# Shaping an antibody interface against a DUF4258 protein

The target was a bacterial DUF4258 domain-containing protein, possibly a single domain of it: MTIHAEEEMDDDGLTIFDIERCVLTGEIIERNKDTVTAEWKYTIEGNTVIGEKIGIIGKISVTRKLVIITVYKI

The starting binder was an antibody Fv: VH: QVQLVQSGAEVAKPGTSVKLSCKASGYDFSSSFVQWVKQRPGQGLEWIGTILPLFELLGYAQKFQGKATLTADKSSKTVYMHLSSLASEDSAVYYCAREEFLDDDGFDYWGQGTSVTVSS VL: DIVMTQSHLSMSTSLGDPVSITCKASQDVGYDFAWYQQKPGQSPRRLIYSAPPGSIGVPDRFTGSGAGTDFTFTISSVQAEDLAVYYCQQILNAPLTFGGGTKLEIK

This is the structural model for those sequences.
Amino acid sequence: MTIHAEEEMDDDGLTIFDIERCVLTGEIIERNKDTVTAEWKYTIEGNTVIGEKIGIIGKISVTRKLVIITVYKI
Amino acid sequence: QVQLVQSGAEVAKPGTSVKLSCKASGYDFSSSFVQWVKQRPGQGLEWIGTILPLFELLGYAQKFQGKATLTADKSSKTVYMHLSSLASEDSAVYYCAREEFLDDDGFDYWGQGTSVTVSS
Amino acid sequence: DIVMTQSHLSMSTSLGDPVSITCKASQDVGYDFAWYQQKPGQSPRRLIYSAPPGSIGVPDRFTGSGAGTDFTFTISSVQAEDLAVYYCQQILNAPLTFGGGTKLEIK
């Protein structure tokens, strides 16, 4: 799995492994177009490695990477 | 040429389950969404859910949470939909359809549909 | 959920006449919108109005218009092969809802 994450991950004490787990355990609950870039953004909610519920907002790049924009706790 | 070929018709008893397949060819399977749509006899189209095989990203309409489960097998380029606890309202034709993740214009290729009949 | 409403369940027309099918979204979907044609016993087919030459057969007589909440699909001169059910769909937000469909019939 190819994931590219931004700074926001460190604010919550989350690691890339928590994001990967969220994607593997989660669901797309919403999709929207970004008002500036017109790119599709996906909100995915799932669980961290230790089972905490989190959400991420990400986009899929033309190079087929999941780019993490925002992470939040539920 | 893009193709989505679906499994054959199913006849099932209430309370059982069925697993439908949708085999893709002619495009990069892992990088496009596969959408699932239900159509009961004489009725309209109803969106069930979506899967992106690249990351196994899943999404379901709330009505189908717990009813439908989507999986993908990248090696066979096949998406599956498992329908559980079958009831008469599950009798329908089920379509798979492709949506490119960069496409703004809807579901561009559709499978031929799989008829599911639930009868006692 | 975004509700897509096609106010006419069916429309009767004569060969060669124009017809317009409308669809209303319960909230602004911008241009994230599609039309599908479903002939009896067939899978739905996406209608692409600005497809390049050699694309699958959206005849010149088919046009789509609208943005936001009000959308119209128009056939300028109805042909026998146009008899189908037409569905609109919003593709902006999950669940990706369809309209109820409009059946085009010949009188």
């Amino acid at each position: 799995m190819t994931i590219h994450a931004e700074e926001e991950m460190d604010d919550d004490g989350l690691t890339i492994f928590d994001i990967e787990r969220c994607v593997l355990t989660g669901e797309i609950i919403e999709r929207n177009k970004d008002t500036v870039t017109a790119e599709w953004k996906y909100t995915i909610e799932g669980n961290t490695v230790i089972g905490e519920k989190i959400g991420i907002i990400g986009k899929i790049s033309v190079t087929r990477k999941l780019v993490i924009i925002t992470v939040y706790k539920i | 040429q893009v193709q989505l070929v679906q499994s054959g018709a199913e006849v099932a008893k209430p309370g059982t389950s069925v697993k439908l397949s949708c085999k893709a060819s002619g495009y990069d399977f892992s990088s496009s969404f596969v959408q699932w749509v239900k159509q009961r006899p004489g009725q309209g189209l109803e969106w069930i859910g979506t899967i992106l095989p690249l990351f196994e990203l899943l999404g379901y309409a709330q009505k189908f949470q717990g009813k439908a489960t989507l999986t993908a097998d990248k090696s066979s380029k096949t998406v599956y939909m498992h329908l559980s606890s079958l009831a008469s309202e599950d009798s329908a034709v089920y379509y798979c359809a492709r949506e490119e993740f960069l496409d703004d214009d809807g579901f561009d290729y559709w499978g031929q549909g799989t008829s599911v009949t639930v009868s006692s | 959920d975004i509700v897509m409403t096609q106010s006419h369940l069916s429309m009767s027309t004569s060969l060669g006449d124009p017809v317009s099918i409308t669809c209303k979204a319960s909230q602004d979907v911008g241009y994230d919108f599609a039309w599908y044609q479903q002939k009896p016993g067939q899978s739905p087919r996406r209608l692409i109005y600005s497809a390049p030459p050699g694309s699958i057969g959206v005849p010149d007589r088919f046009t789509g218009s609208g943005a936001g909440t009000d959308f119209t699909f128009t056939i300028s001169s109805v042909q026998a092969e146009d008899l189908a059910v037409y569905y609109c769909q919003q593709i902006l937000n999950a669940p990706l809802t369809f309209g109820g469909g409009t059946k085009l019939e010949i009188k």

All structures and binding outcomes here were computed rather than measured. Numbering runs sequentially along each chain; binder residues carry VH or VL, and unprefixed residues belong to the target.

The Fv sat mainly against the target's strands. In CDR-H2, VH Phe55 and VH Leu57 covered a hydrophobic surface including Ile28, Ile44, Ile60 and Leu66, while VH Phe33 in CDR-H1 rested on Tyr42. Acidic side chains met basic ones: VH Asp28 paired with Arg64, VH Glu99 with Arg31, and both VH Asp104 and VL Asp32 with Lys33. CDR-L3 lay along Arg31, Asn32 and Trp40.

Each candidate was made from, and compared with, the best design so far, called the parent sequence.

## Candidate 1

VH Glu99→Tyr, in CDR-H3, made predicted binding much weaker. The glutamate had formed a salt bridge with Arg31. Tyrosine is neutral and bulkier, so lost charge pairing or crowding could have been responsible, although the variant could not be placed reliably on the target. The mutation was dropped.

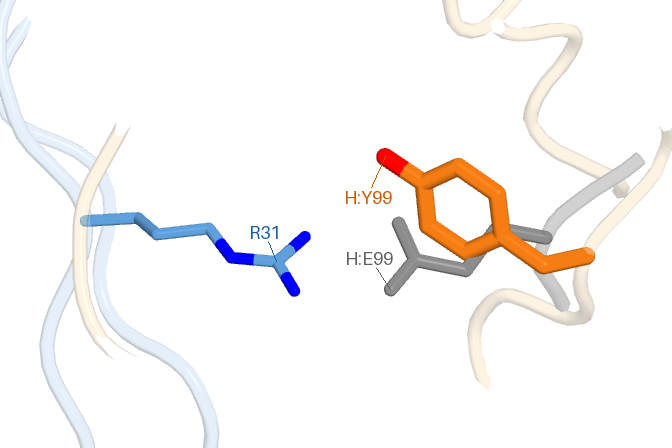
VH Glu99→Tyr near Arg31, with the variant laid onto the parent's pose (old side chain gray, new one orange, target residues blue). Throughout, dashed lines are the polar contacts of just the one model drawn; the text follows the consensus of the predictions, so the two can differ.

## Candidate 2

Carrying VH Phe55→Ile and VH Glu99→Ala, the binder was severely impaired in modelled binding. The phenylalanine had lain against Ile60, Lys65 and Leu66, and alanine could not replace the glutamate's salt bridge to Arg31. No dependable pose emerged. The result fitted a need for glutamate at VH 99, but losing the aromatic ring may also have mattered. Neither mutation was kept.

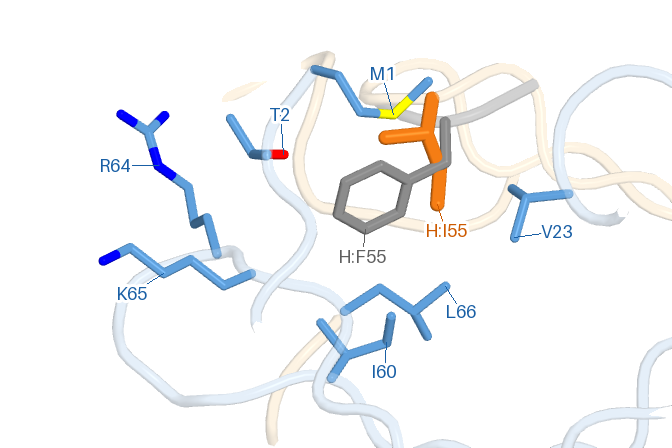
VH Phe55→Ile among target residues including Ile60, Lys65 and Leu66.

## Candidate 3

Modelling suggested that, upon VH Phe33→Ser, the binder lost affinity for the target. The phenylalanine had rested on Tyr42, and a small, polar serine probably could not supply the same packing surface. The variant's placement was too uncertain to confirm this, and the parent sequence stayed.

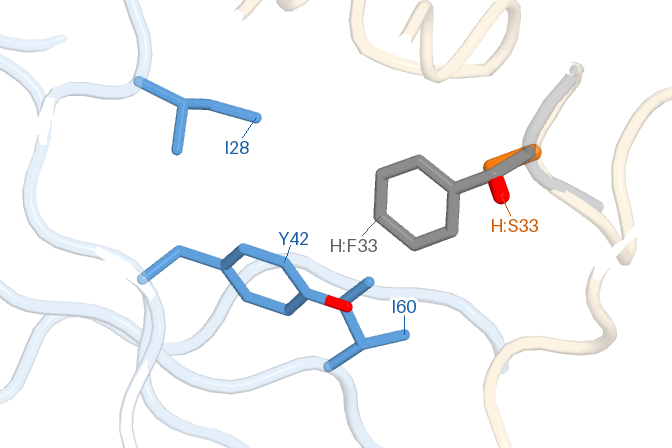
VH Phe33→Ser beside Ile28, Tyr42 and Ile60.

## Candidate 4

In the variant with VL Gly30→Leu and VL Leu92→Gln, predicted recognition of the target was better. In CDR-L1, leucine reached Thr35, where glycine had made no lasting contact. In CDR-L3, glutamine gave up the old leucine's packing against Trp40 and only grazed Arg31, Asn32 and Trp40. VL Asn93 also lost its hydrogen bond to Asn32.

The new Thr35 contact offered a plausible explanation, but neither mutation was tested alone. Both entered the parent sequence.

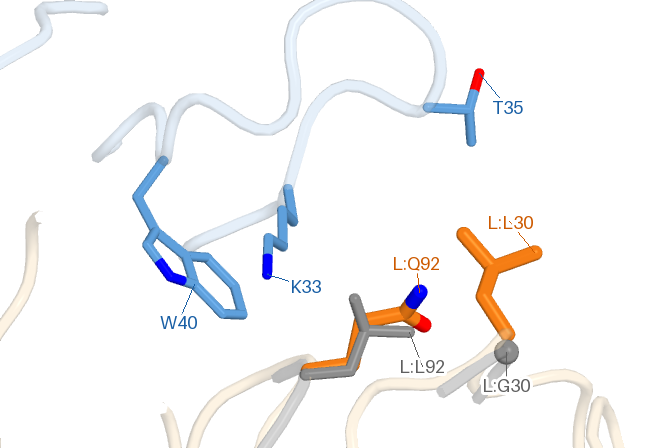
VL Leu92→Gln and VL Gly30→Leu with Lys33, Thr35 and Trp40.

## Candidate 5

For VL Ala94→Leu, the computed binding outlook was positive. This CDR-L3 alanine had merely brushed Arg31, whereas leucine extended to Ile28. The longer aliphatic side chain presumably buried more of a hydrophobic residue already approached by VH. The gain belonged to this single mutation, which was carried forward.

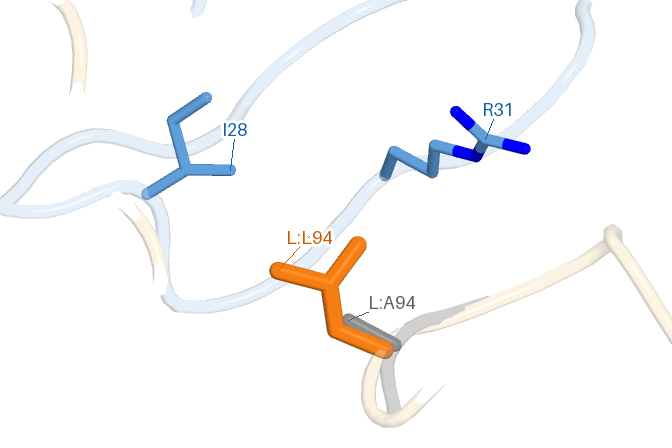
VL Ala94→Leu next to Ile28 and Arg31.

## Candidate 6

VH Leu58→Tyr together with VL Leu94→Gly made predicted binding much weaker. In CDR-H2, tyrosine preserved the backbone hydrogen bond with Ile28 and added packing against Glu27. Glycine, however, surrendered the leucine's contact with Ile28, and neighboring VL Asn93 lost its hold on Glu30 and the Arg31 backbone. A looser CDR-L3 may have been the cause, though the tyrosine could have contributed. Both were discarded.

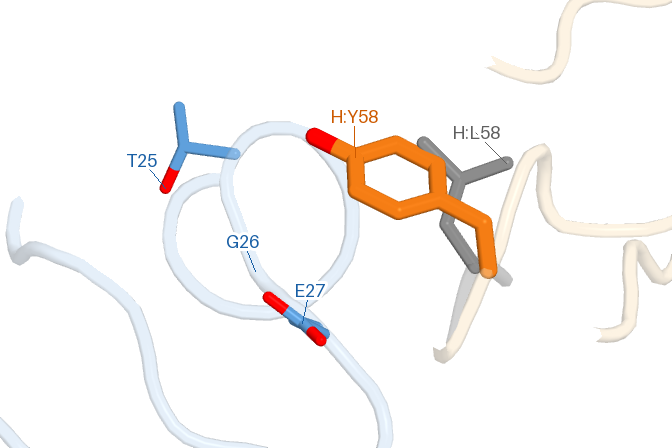
VH Leu58→Tyr alongside Thr25, Gly26 and Glu27.

## Candidate 7

Carrying VH Phe55→Tyr and VL Leu94→Ile, the binder was essentially unchanged in modelled binding. Tyrosine stayed against Leu66 but exchanged packing on Met1, Ile60 and Lys65 for hydrogen bonds to the backbone of Arg64 and Leu66. Isoleucine still covered Ile28 and also met Ile29 and Glu30. These conservative changes appeared tolerable as a pair, but the parent sequence was retained.

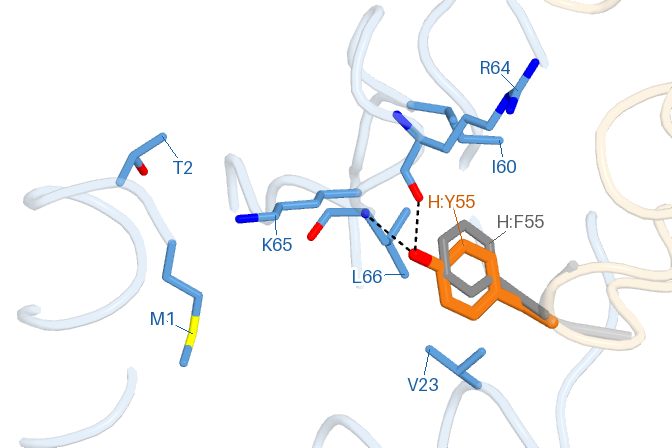
VH Phe55→Tyr among target residues including Met1, Ile60, Arg64 and Leu66.

## Candidate 8

Modelling suggested that, upon VH Phe33→Asp, VH Leu57→Pro, VH Asp104→Asn and VL Leu94→Pro, the binder lost much of its affinity. VH Asp104 had no stable contact in this parent, but the other replaced residues all touched Ile28, with VH Phe33 also on Tyr42 and VH Leu57 on Ile44. Reduced hydrophobic cover and proline's backbone restrictions were both possible causes; no reliable pose was available to inspect. The set was rejected.

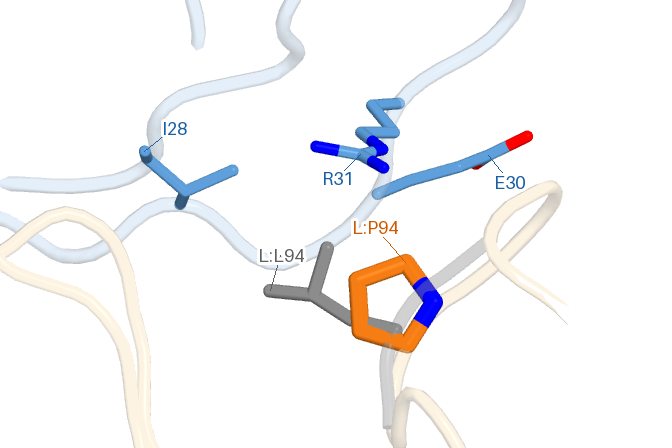
VL Leu94→Pro near Ile28, Glu30 and Arg31, with the variant laid onto the parent's pose.

## Candidate 9

In the VH Phe101→Leu variant, predicted recognition of the target was intact. Both side chains rested against Ile60, suggesting that this CDR-H3 contact did not require an aromatic ring. With no clear gain, phenylalanine stayed.

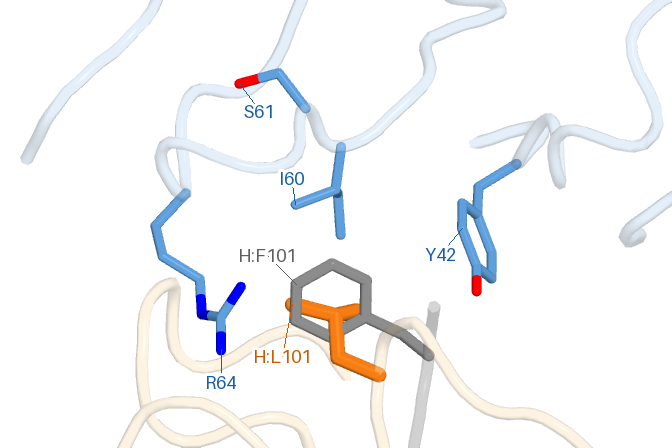
VH Phe101→Leu with Tyr42, Ile60, Ser61 and Arg64.

## Candidate 10

For VH Asp28→Glu, VH Leu52→Asn, VH Glu99→Asp and VL Leu94→Gln, the computed binding outlook was strongly negative. In CDR-H1, the longer acid at VH 28 lost the salt bridge to Arg64, and VH Ser31 lost its hydrogen bond to the same arginine. VH 52, in CDR-H2, only skimmed Ile60 before and after. VH Asp99 still paired with Arg31, while VL Gln94 stayed on Ile28 and hydrogen-bonded to its backbone.

A weakened grip on Arg64, or the cost of placing polar groups near hydrophobic surface, may have contributed, but the contacts did not clearly explain so large a loss. None of the mutations was kept.

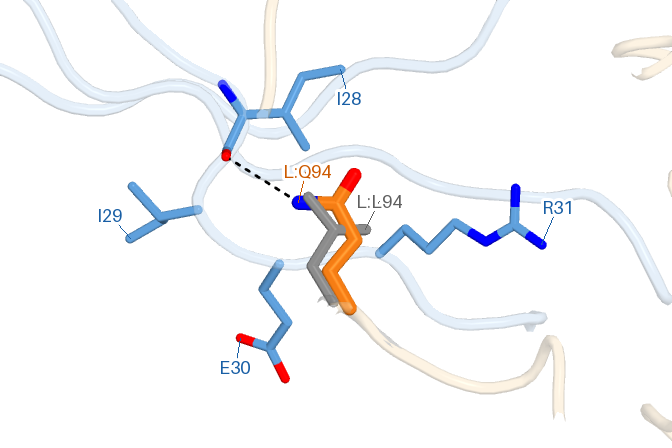
VL Leu94→Gln beside Ile28, Ile29, Glu30 and Arg31.

## Candidate 11

VH Phe33→His made predicted binding weaker. Histidine hydrogen-bonded to Tyr42 but lost phenylalanine's packing against Ile28 and Tyr42. Elsewhere, VH Asp104 regained its salt bridge with Lys33, and VL Asn93 lost contact with Glu30. Taken with the serine result, this suggested that hydrophobic surface mattered more here than a polar bond. Phenylalanine remained.

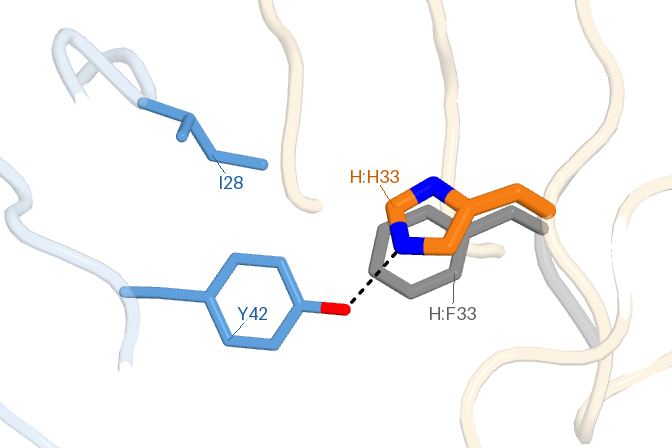
VH Phe33→His near Ile28 and Tyr42.

## Candidate 12

Carrying VH Asp28→Thr, VH Ser31→Asp, VH Leu58→Pro and VH Asp104→Pro, the binder was improved in modelled binding. The salt bridge to Arg64 moved within CDR-H1: VH Thr28 made no persistent contact, while VH Asp31 supplied a charged partner where serine had offered a hydrogen bond and packing. VH Pro58 preserved the backbone hydrogen bond with Ile28, as proline can through its carbonyl oxygen. In CDR-H3, VH Pro104 settled against Arg31 and Trp40, replacing a largely unengaged aspartate.

Nearby, VH Phe55 exchanged Lys65 for Val23, and VH Leu57 gained Gly26 and Glu27. Added packing and stiffer loops may both have helped, but no single mutation could be credited. All four joined the parent sequence.

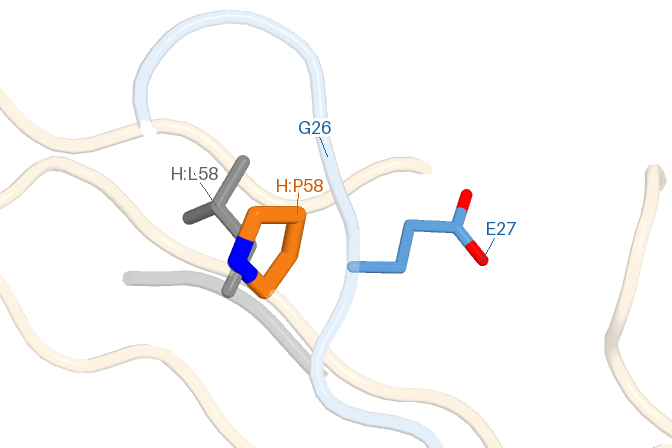
VH Leu58→Pro next to Gly26 and Glu27.

## Candidate 13

Modelling suggested that, upon VH Leu57→Glu and VH Gly59→Met, affinity fell sharply. The leucine had touched Val23, Gly26, Glu27, Ile28 and Ile44; glutamate retained only Gly26 and Glu27. Methionine, like the glycine before it, made only glancing contact. The pose shifted, separating VH Asp31 and VH Leu54 from Arg64, and VH Phe55 from Leu66.

A carboxylate probably suited neither the hydrophobic patch nor the acidic Glu27, though methionine's bulk could also have displaced CDR-H2. The pair was dropped.

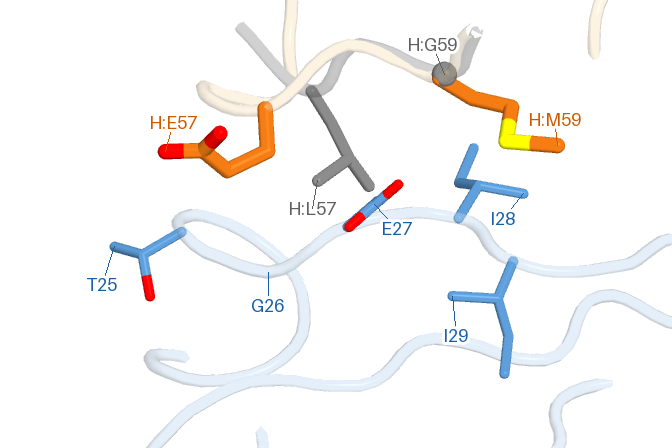
VH Leu57→Glu and VH Gly59→Met along Thr25 to Ile29, with the old binder laid onto the new pose.

## Candidate 14

When VH Phe101→Leu was made in the updated parent sequence, predicted recognition was again about the same. Leucine maintained the Ile60 contact, and adjacent VH Leu102 gained packing against Ile60 and Arg64. These extra contacts brought no evident advantage, and the mutation was not adopted.

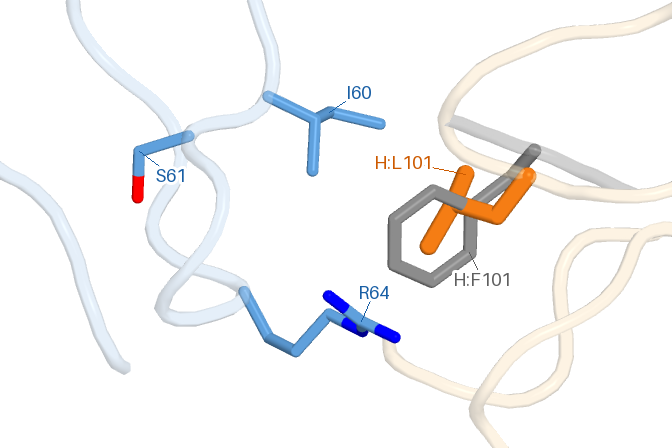
VH Phe101→Leu beside Ile60, Ser61 and Arg64.

## Candidate 15

For VH Pro58→Gln with VL Leu94→Trp, the computed binding outlook was negative. Glutamine kept the backbone bond with Ile28, but VH Leu57 lost Gly26 and Glu27, and VH Phe55 returned from Val23 to Lys65. This reversal hinted that proline had helped shape CDR-H2. Tryptophan retained Ile28 and Arg31 but lost Glu30, which gained a hydrogen bond from VL Asn93. Either mutation could have caused the decline, and neither was retained.

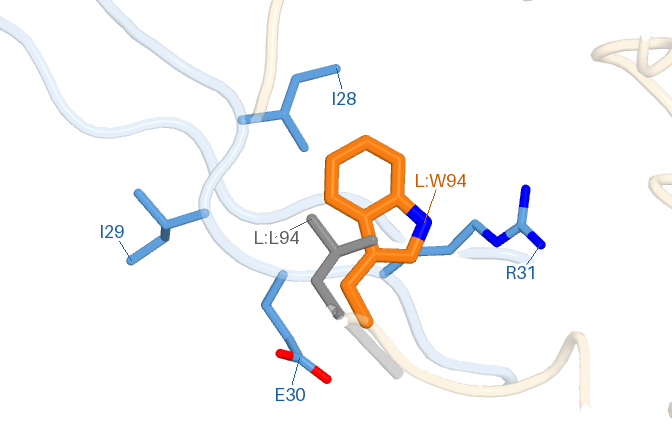
VL Leu94→Trp with Ile28, Ile29, Glu30 and Arg31.

## Candidate 16

VH Asp31→Phe, VH Phe101→Leu, VL Asp32→Tyr and VL Asn93→Ser together made no appreciable difference to predicted binding. VH Phe31 lay against Arg64 in place of the salt bridge. In CDR-L1, VL Tyr32 replaced the salt bridge to Lys33 with a hydrogen bond and packing, while staying on Trp40. VH Leu101 kept Ile60 and bonded through its backbone to Tyr42, whereas VL Ser93 lost the hydrogen bond to the Arg31 backbone.

Aromatic rings can sit favorably against arginine and lysine, which may have offset the lost charge pairs. The parent sequence stood.

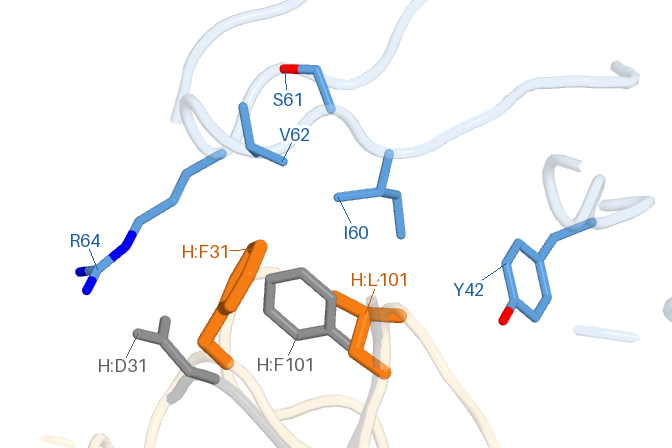
VH Phe101→Leu and VH Asp31→Phe among target residues including Tyr42, Ile60 and Arg64.

## The final design and what the target favored

The best design was candidate 12: VH: QVQLVQSGAEVAKPGTSVKLSCKASGYTFSDSFVQWVKQRPGQGLEWIGTILPLFELPGYAQKFQGKATLTADKSSKTVYMHLSSLASEDSAVYYCAREEFLDPDGFDYWGQGTSVTVSS VL: DIVMTQSHLSMSTSLGDPVSITCKASQDVLYDFAWYQQKPGQSPRRLIYSAPPGSIGVPDRFTGSGAGTDFTFTISSVQAEDLAVYYCQQIQNLPLTFGGGTKLEIK

It carried VH Asp28→Thr, VH Ser31→Asp, VH Leu58→Pro and VH Asp104→Pro, along with VL Gly30→Leu, VL Leu92→Gln and VL Ala94→Leu. It was predicted to bind far better than the starting design, with a confidently modelled interface.

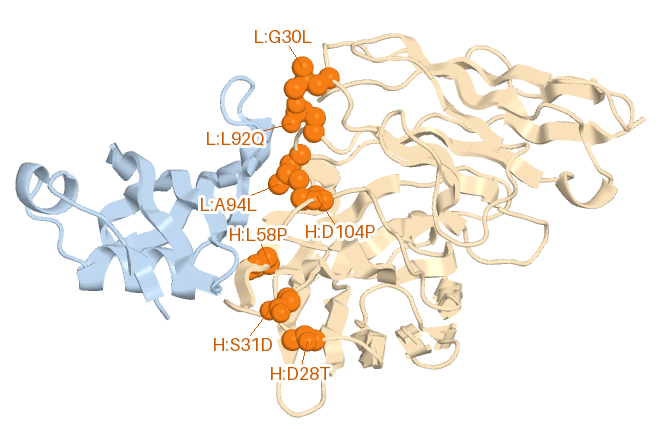
The whole final complex, with the target pale blue, the binder pale orange and side chains that differ from the start as orange spheres.

The predictions favored hydrophobic cover over the target's Ile28, Tyr42, Ile44, Ile60 and Leu66. That meant phenylalanine at VH 33, an aromatic ring at VH 55, leucine at VH 57 and a medium-sized aliphatic side chain at VL 94, with either phenylalanine or leucine at VH 101. Prolines at VH 58 and VH 104, and leucine at VL 30, were favored only as parts of combinations.

Around this surface, the predictions favored partners for the target's basic residues, most clearly glutamate at VH 99 for Arg31. Aspartates at VH 31 and VL 32 served Arg64 and Lys33, although aromatic replacements were tolerated in one combination. Single mutations argued against serine or histidine at VH 33 and tyrosine at VH 99. Combined mutations cautioned, less directly, against negative charge at VH 57, bulk at VH 59, and glycine, proline, glutamine or tryptophan at VL 94.